Student: How does a binder grip a site that mixes tyrosine rings, exposed backbone and positive charges? The target is the N-terminal domain of a PadR transcription regulator from unclassified Candidatus Heimdallarchaeota.

The target sequence is MSIDSLLPKWTTEFKKGYSKPLILFALAKVEKSYAYLLTKKILELTKGEISIAGSNIYPMLAKLEEDNLIASQLDESDRKFYLLTQKGKEFLGKLEIEIQKFNSSMHEIINPNQSHGDM

The 93-residue minibinder starts as MSIVDDAERIVDELLSAWTDDGDPELYREAKRRVRKEAEKLGVDLTAKDIARLGKRALLLVQGKEYNPEVAEDIDNFVEDMLDEIEEILRRYR

The two are predicted to dock like this:
């Protein structure tokens, strides 16, 4: 298998871990959303890097709701929308810290000579 | 660009957004059926007609994993696009 055919497989694999966090981040930005619009918002926020298929987002939403990180409600047209719970907002704040720690570690691995004050 | 061409594009967007690992043969068959049905209605196509065709397309591609919960998810997914479909069709009024 060539490098060009291996890279998409590997990048797809490591991006999957961000799907549920991205749902939470998208809801934090838009406050409430329908499932279809969440898929579009995540693609927009990641500049095309992460796409969550509609068939996959519903099980993810169900699990997030089971964990009480999000809730669903019906609007006046009986369309189901989702929003962060208070627990979800608190969880997301702690998750941001963990993601930043990981990203910093990966950044240092990839760029071992990067100056701390280079920012 | 005709209203039938727009109907095909809208359903193709739904198919692509719904699954990224579907059976290519079912994908092609779904698009073929959408074009055929859209041509029958022609200029009389409505946003609800296109949503109905989209639902049928997604159900076909979903295949073996069909169940009532997935059918309801498909309904919600397509209905969330209705405002966008209405906007696209506004050029034909």

Tutor: Rings offer surfaces to pack against, while backbone and charges invite polar partners. All structures and binding effects here are computed and would need experiments to confirm them. The binder presents helices 1 and 4 to the target's Tyr36, Gly54, Ser55 and Tyr58, with salt bridges to target Lys40 and Arg79.

Student: Is p.Trp18Leu with p.Asp73Asn a good idea or a bad one for binding?

Tutor: Bad; predicted binding drops sharply. Binder Trp18, in helix 1, lies against target Gly54, Ser55 and Tyr58, with backbone hydrogen bonds to the first two. Binder Asp73, in helix 4, contacts target Tyr58. The candidate has no reliable pose, perhaps because leucine covers less surface than tryptophan.

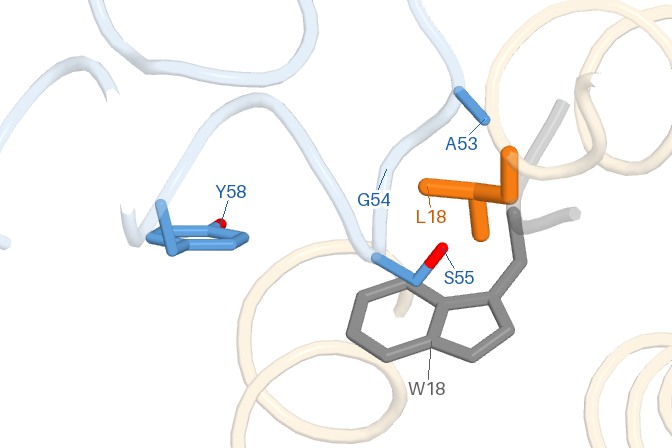
The change p.Trp18Leu near target Gly54, Ser55 and Tyr58, with the old side chain gray, the new one orange and target residues blue. Each close-up shows one of several predicted models, with close polar atoms joined by dashes; the text follows the consensus of the predictions, so the two can differ.

Student: What do p.Asp80Trp and p.Met81Asn do to the strength of the complex?

Tutor: They weaken it greatly in the prediction, leaving the pose uncertain. In binder helix 4, Asp80 rests on target Tyr34 and Tyr36 and hydrogen-bonds to the backbone of Ala35 and Tyr36, while Met81 packs against Tyr36. Tryptophan may crowd that spot, and asparagine gives up a greasy contact.

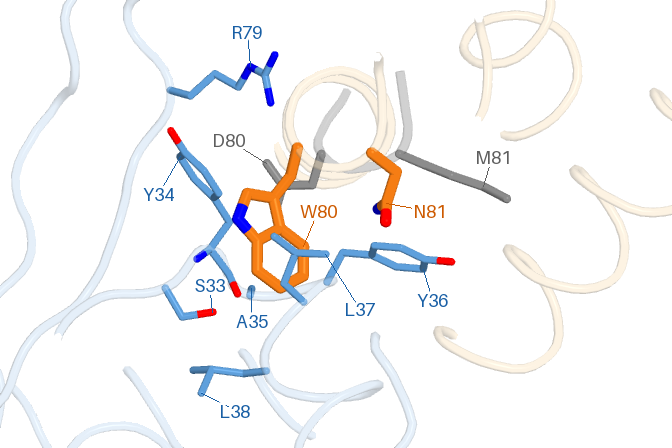
The changes p.Asp80Trp and p.Met81Asn, overlaid on the parent pose near target Tyr34, Ala35 and Tyr36.

Student: Would p.Asp73Glu with p.Asp80Leu make the binder worse or better?

Tutor: Much worse, by prediction, with no convincing docking. Glutamate lengthens the acid beside target Tyr58, and leucine puts a branched, nonpolar group against target backbone that it cannot hydrogen-bond. Either could be responsible.

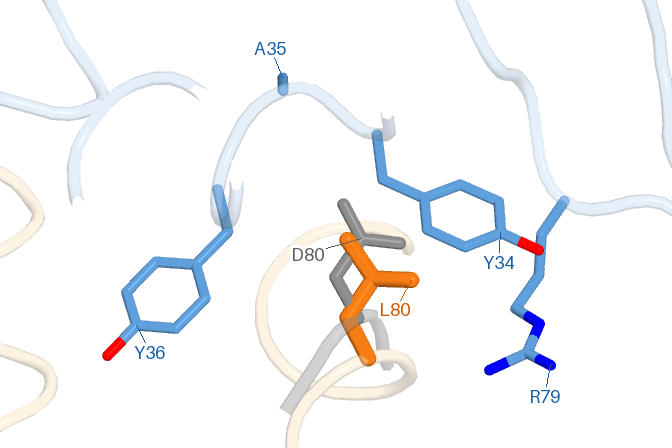
The change p.Asp80Leu near target Tyr34, Ala35 and Tyr36.

Student: Do p.Asp73Leu and p.Glu79Asp do anything to binding at all?

Tutor: Not really; the computed effect is about neutral, so the parent sequence stays. Binder Leu73 still packs against target Tyr58, but the backbone hydrogen bonds from binder positions 73 and 77 to that tyrosine disappear. Binder position 79, in helix 4, only grazes target Arg79 with either acid.

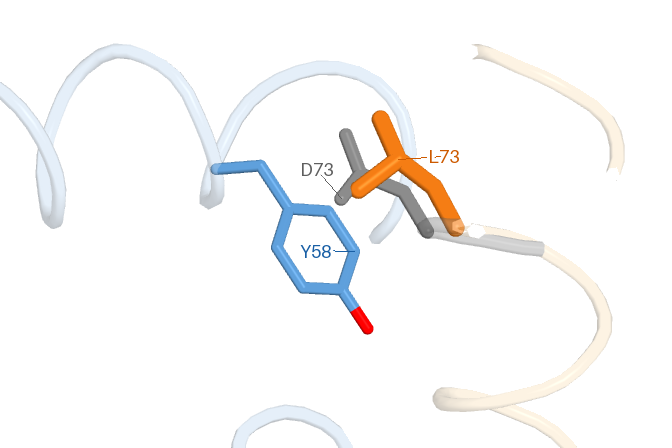
The change p.Asp73Leu beside target Tyr58.

Student: Should p.Asp73Asn with p.Glu79Asp go into affinity maturation?

Tutor: Yes; predicted binding improves, and both changes enter the parent sequence. Binder Asn73 keeps the packing and backbone hydrogen bond with target Tyr58, and binder Asp79 still just brushes target Arg79. The contacts don't explain the gain, but the previous candidate differs only at 73, so asparagine beats leucine there. A small, neutral, polar group may suit the ring.

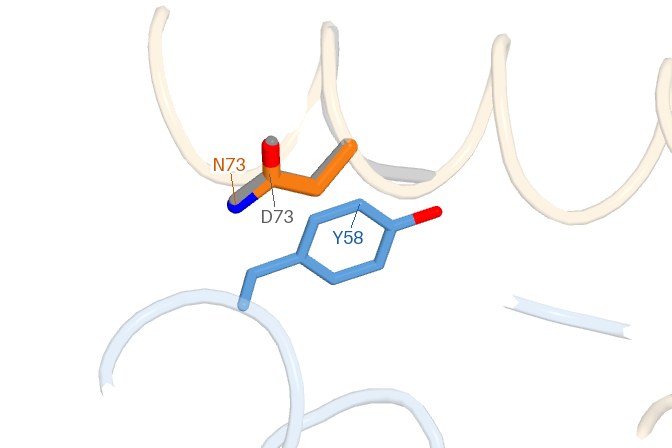
The change p.Asp73Asn beside target Tyr58.

Student: Does binding get worse or better with p.Trp18Met and p.Asn73Asp?

Tutor: Far worse, the prediction suggests, and no dependable pose emerges. Aspartate at binder position 73 docks in the starting design, so suspicion falls on methionine. Like leucine, it lacks the broad ring that covers target Gly54, Ser55 and Tyr58.

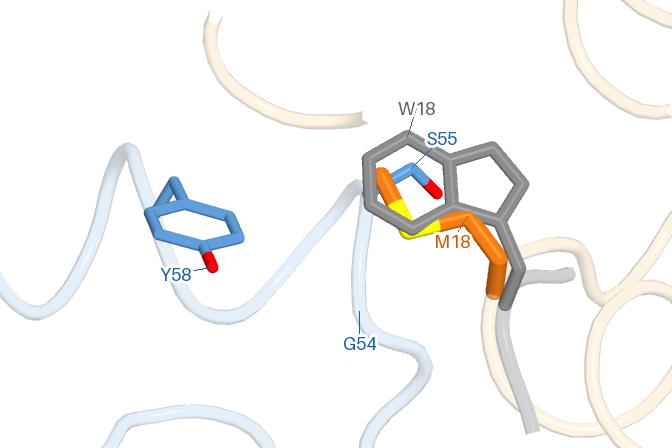
The change p.Trp18Met near target Gly54, Ser55 and Tyr58.

Student: Good idea or bad: p.Pro68Glu with p.Asn73Asp?

Tutor: Bad; modelled affinity falls. Binder position 68, in helix 4, makes no lasting target contact either way, and Asp73 meets target Tyr58 just as asparagine does. The contacts leave this unexplained; the restored charge or the lost proline could matter.

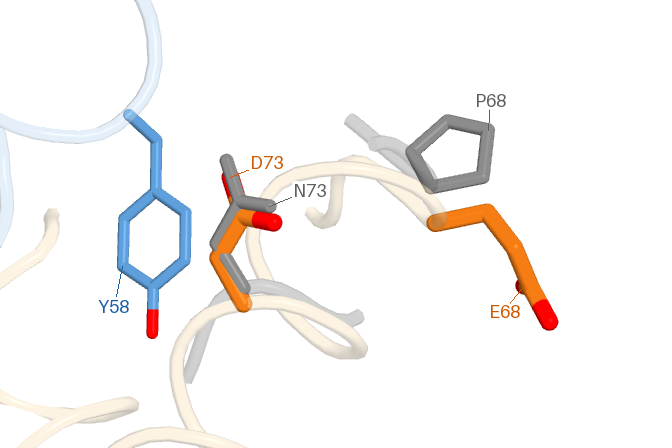
The changes p.Asn73Asp and p.Pro68Glu, with target Tyr58.

Student: What happens to the complex with p.Phe77Asp and p.Met81Ile?

Tutor: It is predicted to weaken severely, with no trustworthy pose. Binder Phe77, in helix 4, packs against target Tyr36, Gly54 and Tyr58, a costly place to bury a charge. Branched isoleucine may also fit target Tyr36 less well than flexible methionine.

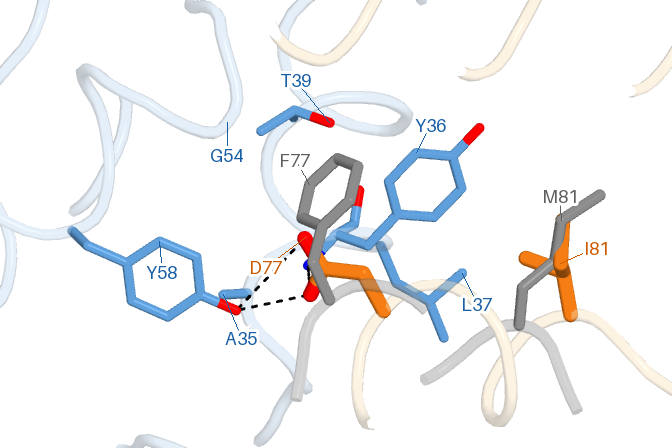
The changes p.Phe77Asp and p.Met81Ile near target Tyr36, Gly54 and Tyr58.

Student: Hypothetically, would p.Leu14Asn with p.Phe77Ser hurt or help?

Tutor: Hurt, and badly, in the model, which cannot place the binder with confidence. Binder Leu14, in helix 1, only skims target Tyr36. Serine cannot fill the space of binder Phe77, so together these changes probably strip away nonpolar packing.

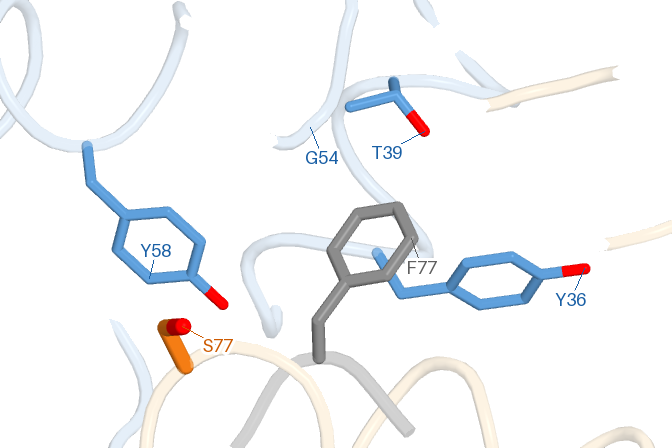
The change p.Phe77Ser, overlaid on the parent pose near target Tyr36, Gly54 and Tyr58.

Student: Do p.Ala17Tyr and p.Asn73Trp affect binding?

Tutor: Yes, they weaken predicted binding greatly. In binder helix 1, Tyr17 keeps alanine's backbone hydrogen bond to target Gly54 and adds packing on target Tyr36, Lys40 and Leu43. Binder Trp73 keeps its hold on target Tyr58 and reaches Pro59, while binder Asp79 settles against target Arg79. These added contacts don't explain the loss, though bulky rings may strain the fit.

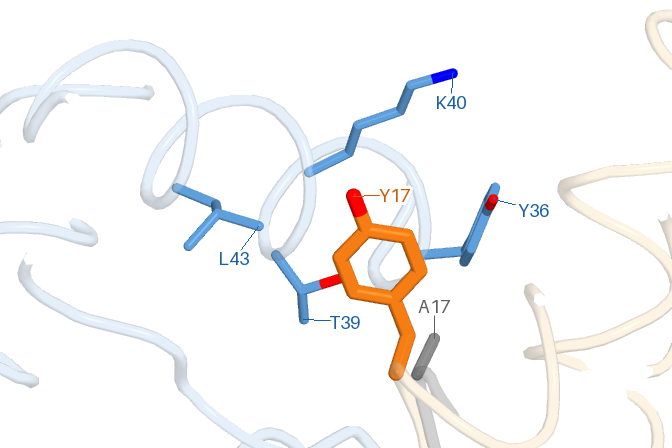
The change p.Ala17Tyr near target Tyr36, Lys40 and Leu43.

Student: Should p.Lys36Glu with p.Asn73Asp be carried forward?

Tutor: No; computed binding declines. Binder position 36, in helix 2, has no stable target contact with either residue, and the contacts with target Tyr58 persist. Aspartate at 73 again accompanies a loss with a change away from the interface, which hints that asparagine is preferable.

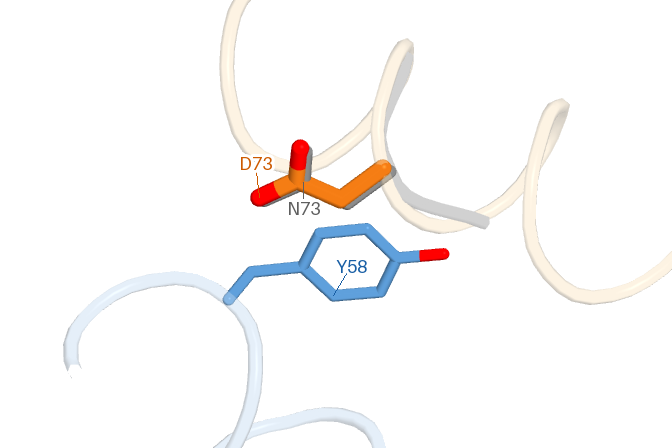
The change p.Asn73Asp beside target Tyr58.

Student: Can you tell me which way binding goes with p.Asn73Met and p.Glu84Lys?

Tutor: Steeply down, according to the prediction, with no settled pose. Binder Glu84, in helix 4, forms a salt bridge with target Lys40, which a lysine would probably repel. Methionine also replaces the small amide beside target Tyr58, so the blame may be shared.

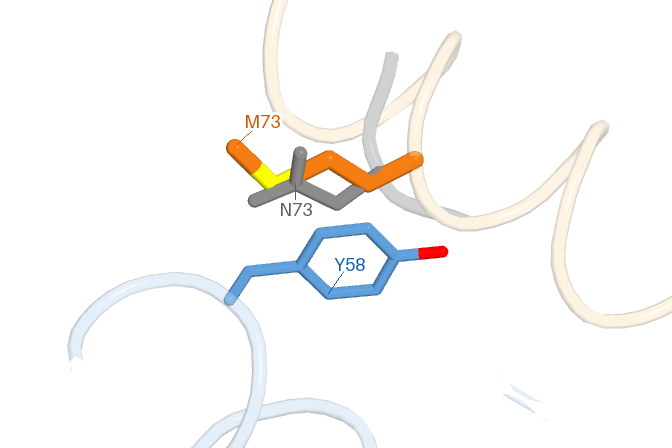
The change p.Asn73Met beside target Tyr58.

Student: Is pairing p.Leu14Glu with p.Met81Arg a good idea?

Tutor: No; expected affinity plunges, and the docking becomes unreliable. Both original binder residues are nonpolar neighbours of target Tyr36, one touching lightly and one packing against it. Charges there probably pay for shedding water without getting enough back.

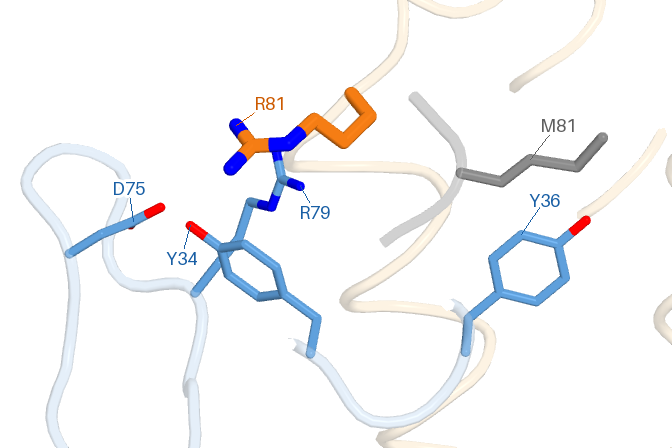
The change p.Met81Arg, overlaid on the parent pose near target Tyr34, Tyr36 and Arg79.

Student: What do p.Ala17Met and p.Asn73Phe do to the complex?

Tutor: They weaken it greatly in the model, and no credible pose remains. Both enlarge small binder residues, one beside the backbone pairing with target Gly54 and one against target Tyr58. Crowding is a plausible cause.

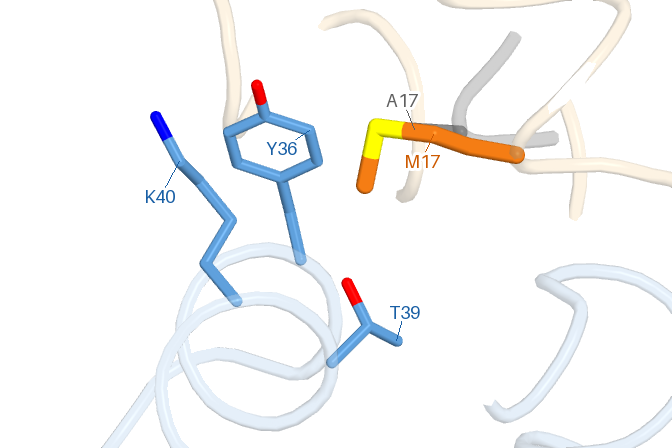
The change p.Ala17Met near target Tyr36, Thr39 and Lys40.

Student: Would p.Glu13Tyr with p.Ala17Tyr tighten or loosen the binder's grip?

Tutor: Loosen it a great deal, the prediction says. Binder Glu13, in helix 1, hydrogen-bonds to target Tyr36 and pairs with Lys40; tyrosine hardly reaches either. Binder Tyr17 packs against both and keeps its backbone bond to target Gly54. Binder Glu84 gains a hydrogen bond to target Tyr36, while binder Asp80 loses one. The new packing apparently cannot repay the lost polar contacts.

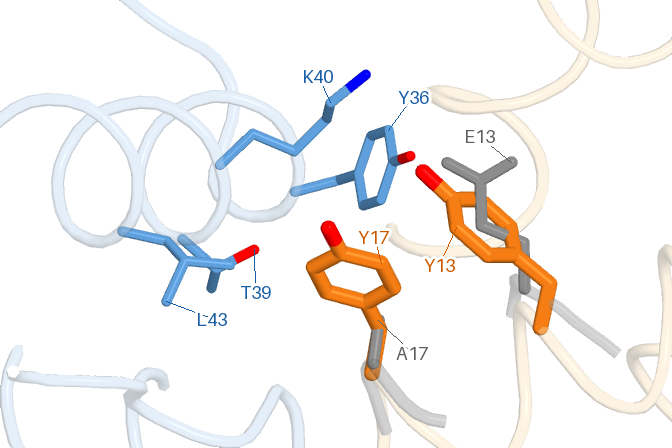
The changes p.Ala17Tyr and p.Glu13Tyr near target Tyr36 and Lys40.

Student: Do p.Asp6Ala and p.Asp80Gly do anything to binding?

Tutor: Yes, they greatly strengthen predicted binding, and both join the parent sequence. Binder position 6, in helix 1, stays clear of the target. Binder Gly80 gives up aspartate's hydrogen bonds and only brushes target Tyr34, Tyr36 and Leu37. However, binder Leu14 now packs against target Tyr36, and binder Asn76 packs against and hydrogen-bonds to target Tyr58. Removing the side chain at 80 may let the helices seat better, although neither change appears alone.

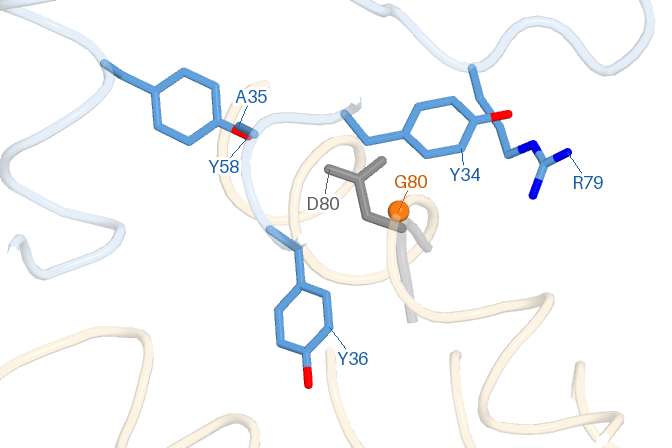
The change p.Asp80Gly near target Tyr34, Ala35 and Tyr36.

Student: Should p.Trp18Ser with p.Gly80Tyr go into affinity maturation?

Tutor: No; modelled binding suffers badly and the pose is in doubt. Serine removes the binder's ring over target Gly54, Ser55 and Tyr58, while tyrosine puts bulk back beside target Tyr34 and Tyr36. Both resemble earlier unfavorable changes.

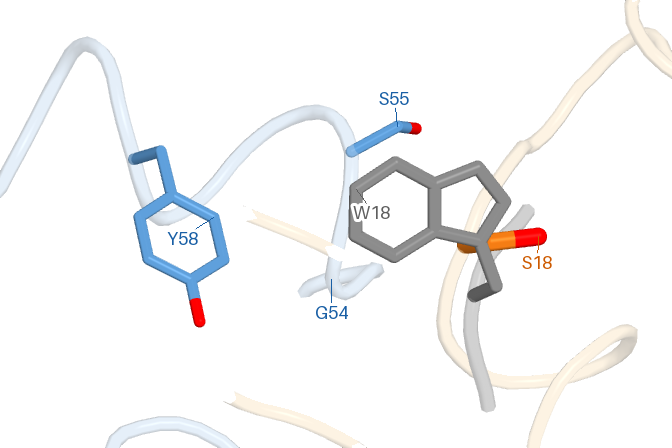
The change p.Trp18Ser, overlaid on the parent pose near target Gly54, Ser55 and Tyr58.

Student: Does binding get worse or better with p.Glu13Phe and p.Phe77Gln?

Tutor: Much worse in the prediction, with no secure pose. Phenylalanine cannot make binder Glu13's hydrogen bond to target Tyr36. Glutamine puts a polar group where binder Phe77 packs against target Ala35, Tyr36, Gly54 and Tyr58, probably a poor exchange.

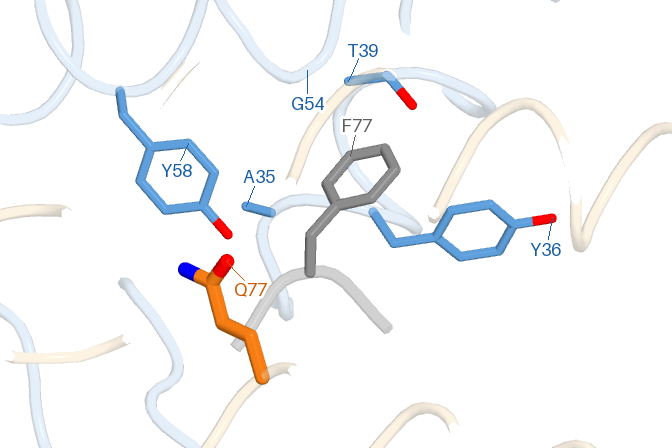
The change p.Phe77Gln, overlaid on the parent pose near target Ala35, Tyr36, Gly54 and Tyr58.

Student: Which design comes out best overall?

Tutor: The one carrying p.Asp6Ala, p.Asp73Asn, p.Glu79Asp and p.Asp80Gly. It has a confidently modelled interface and is predicted to bind far better than the start.

Its sequence is MSIVDAAERIVDELLSAWTDDGDPELYREAKRRVRKEAEKLGVDLTAKDIARLGKRALLLVQGKEYNPEVAENIDNFVDGMLDEIEEILRRYR

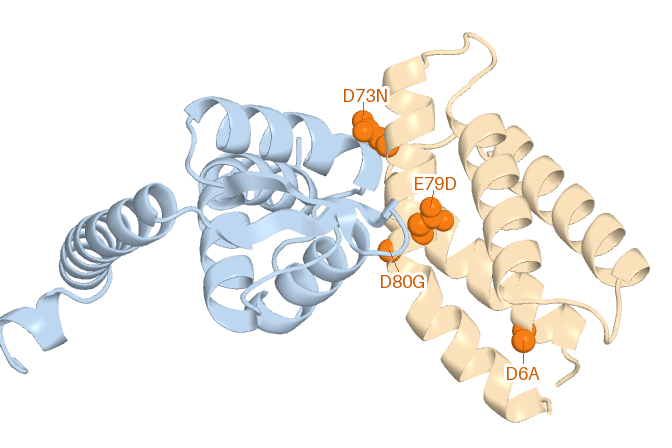
The whole final complex, with the target pale blue, the binder pale orange and side chains that differ from the start as orange spheres.

Student: So what does this target want from a binder?

Tutor: The predictions favor aromatic binder residues, Trp18 and Phe77, over target Gly54 and Tyr58, with nonpolar binder Leu14 and Met81 against target Tyr36. They favor small binder residues at 17, whose backbone pairs with target Gly54, and at 80, where glycine does best. Binder amides Asn73 and Asn76 suit target Tyr58. Around the edge, binder Glu13 hydrogen-bonds to target Tyr36, binder Asp79 and Asp83 meet target Arg79, and binder Glu84 pairs with target Lys40.

They disfavor losing either aromatic ring, making the nonpolar positions polar, adding bulk at binder positions 17, 73 or 80, and replacing the acids at 13 or 84. Since the changes come in pairs, each preference for a single position remains an inference.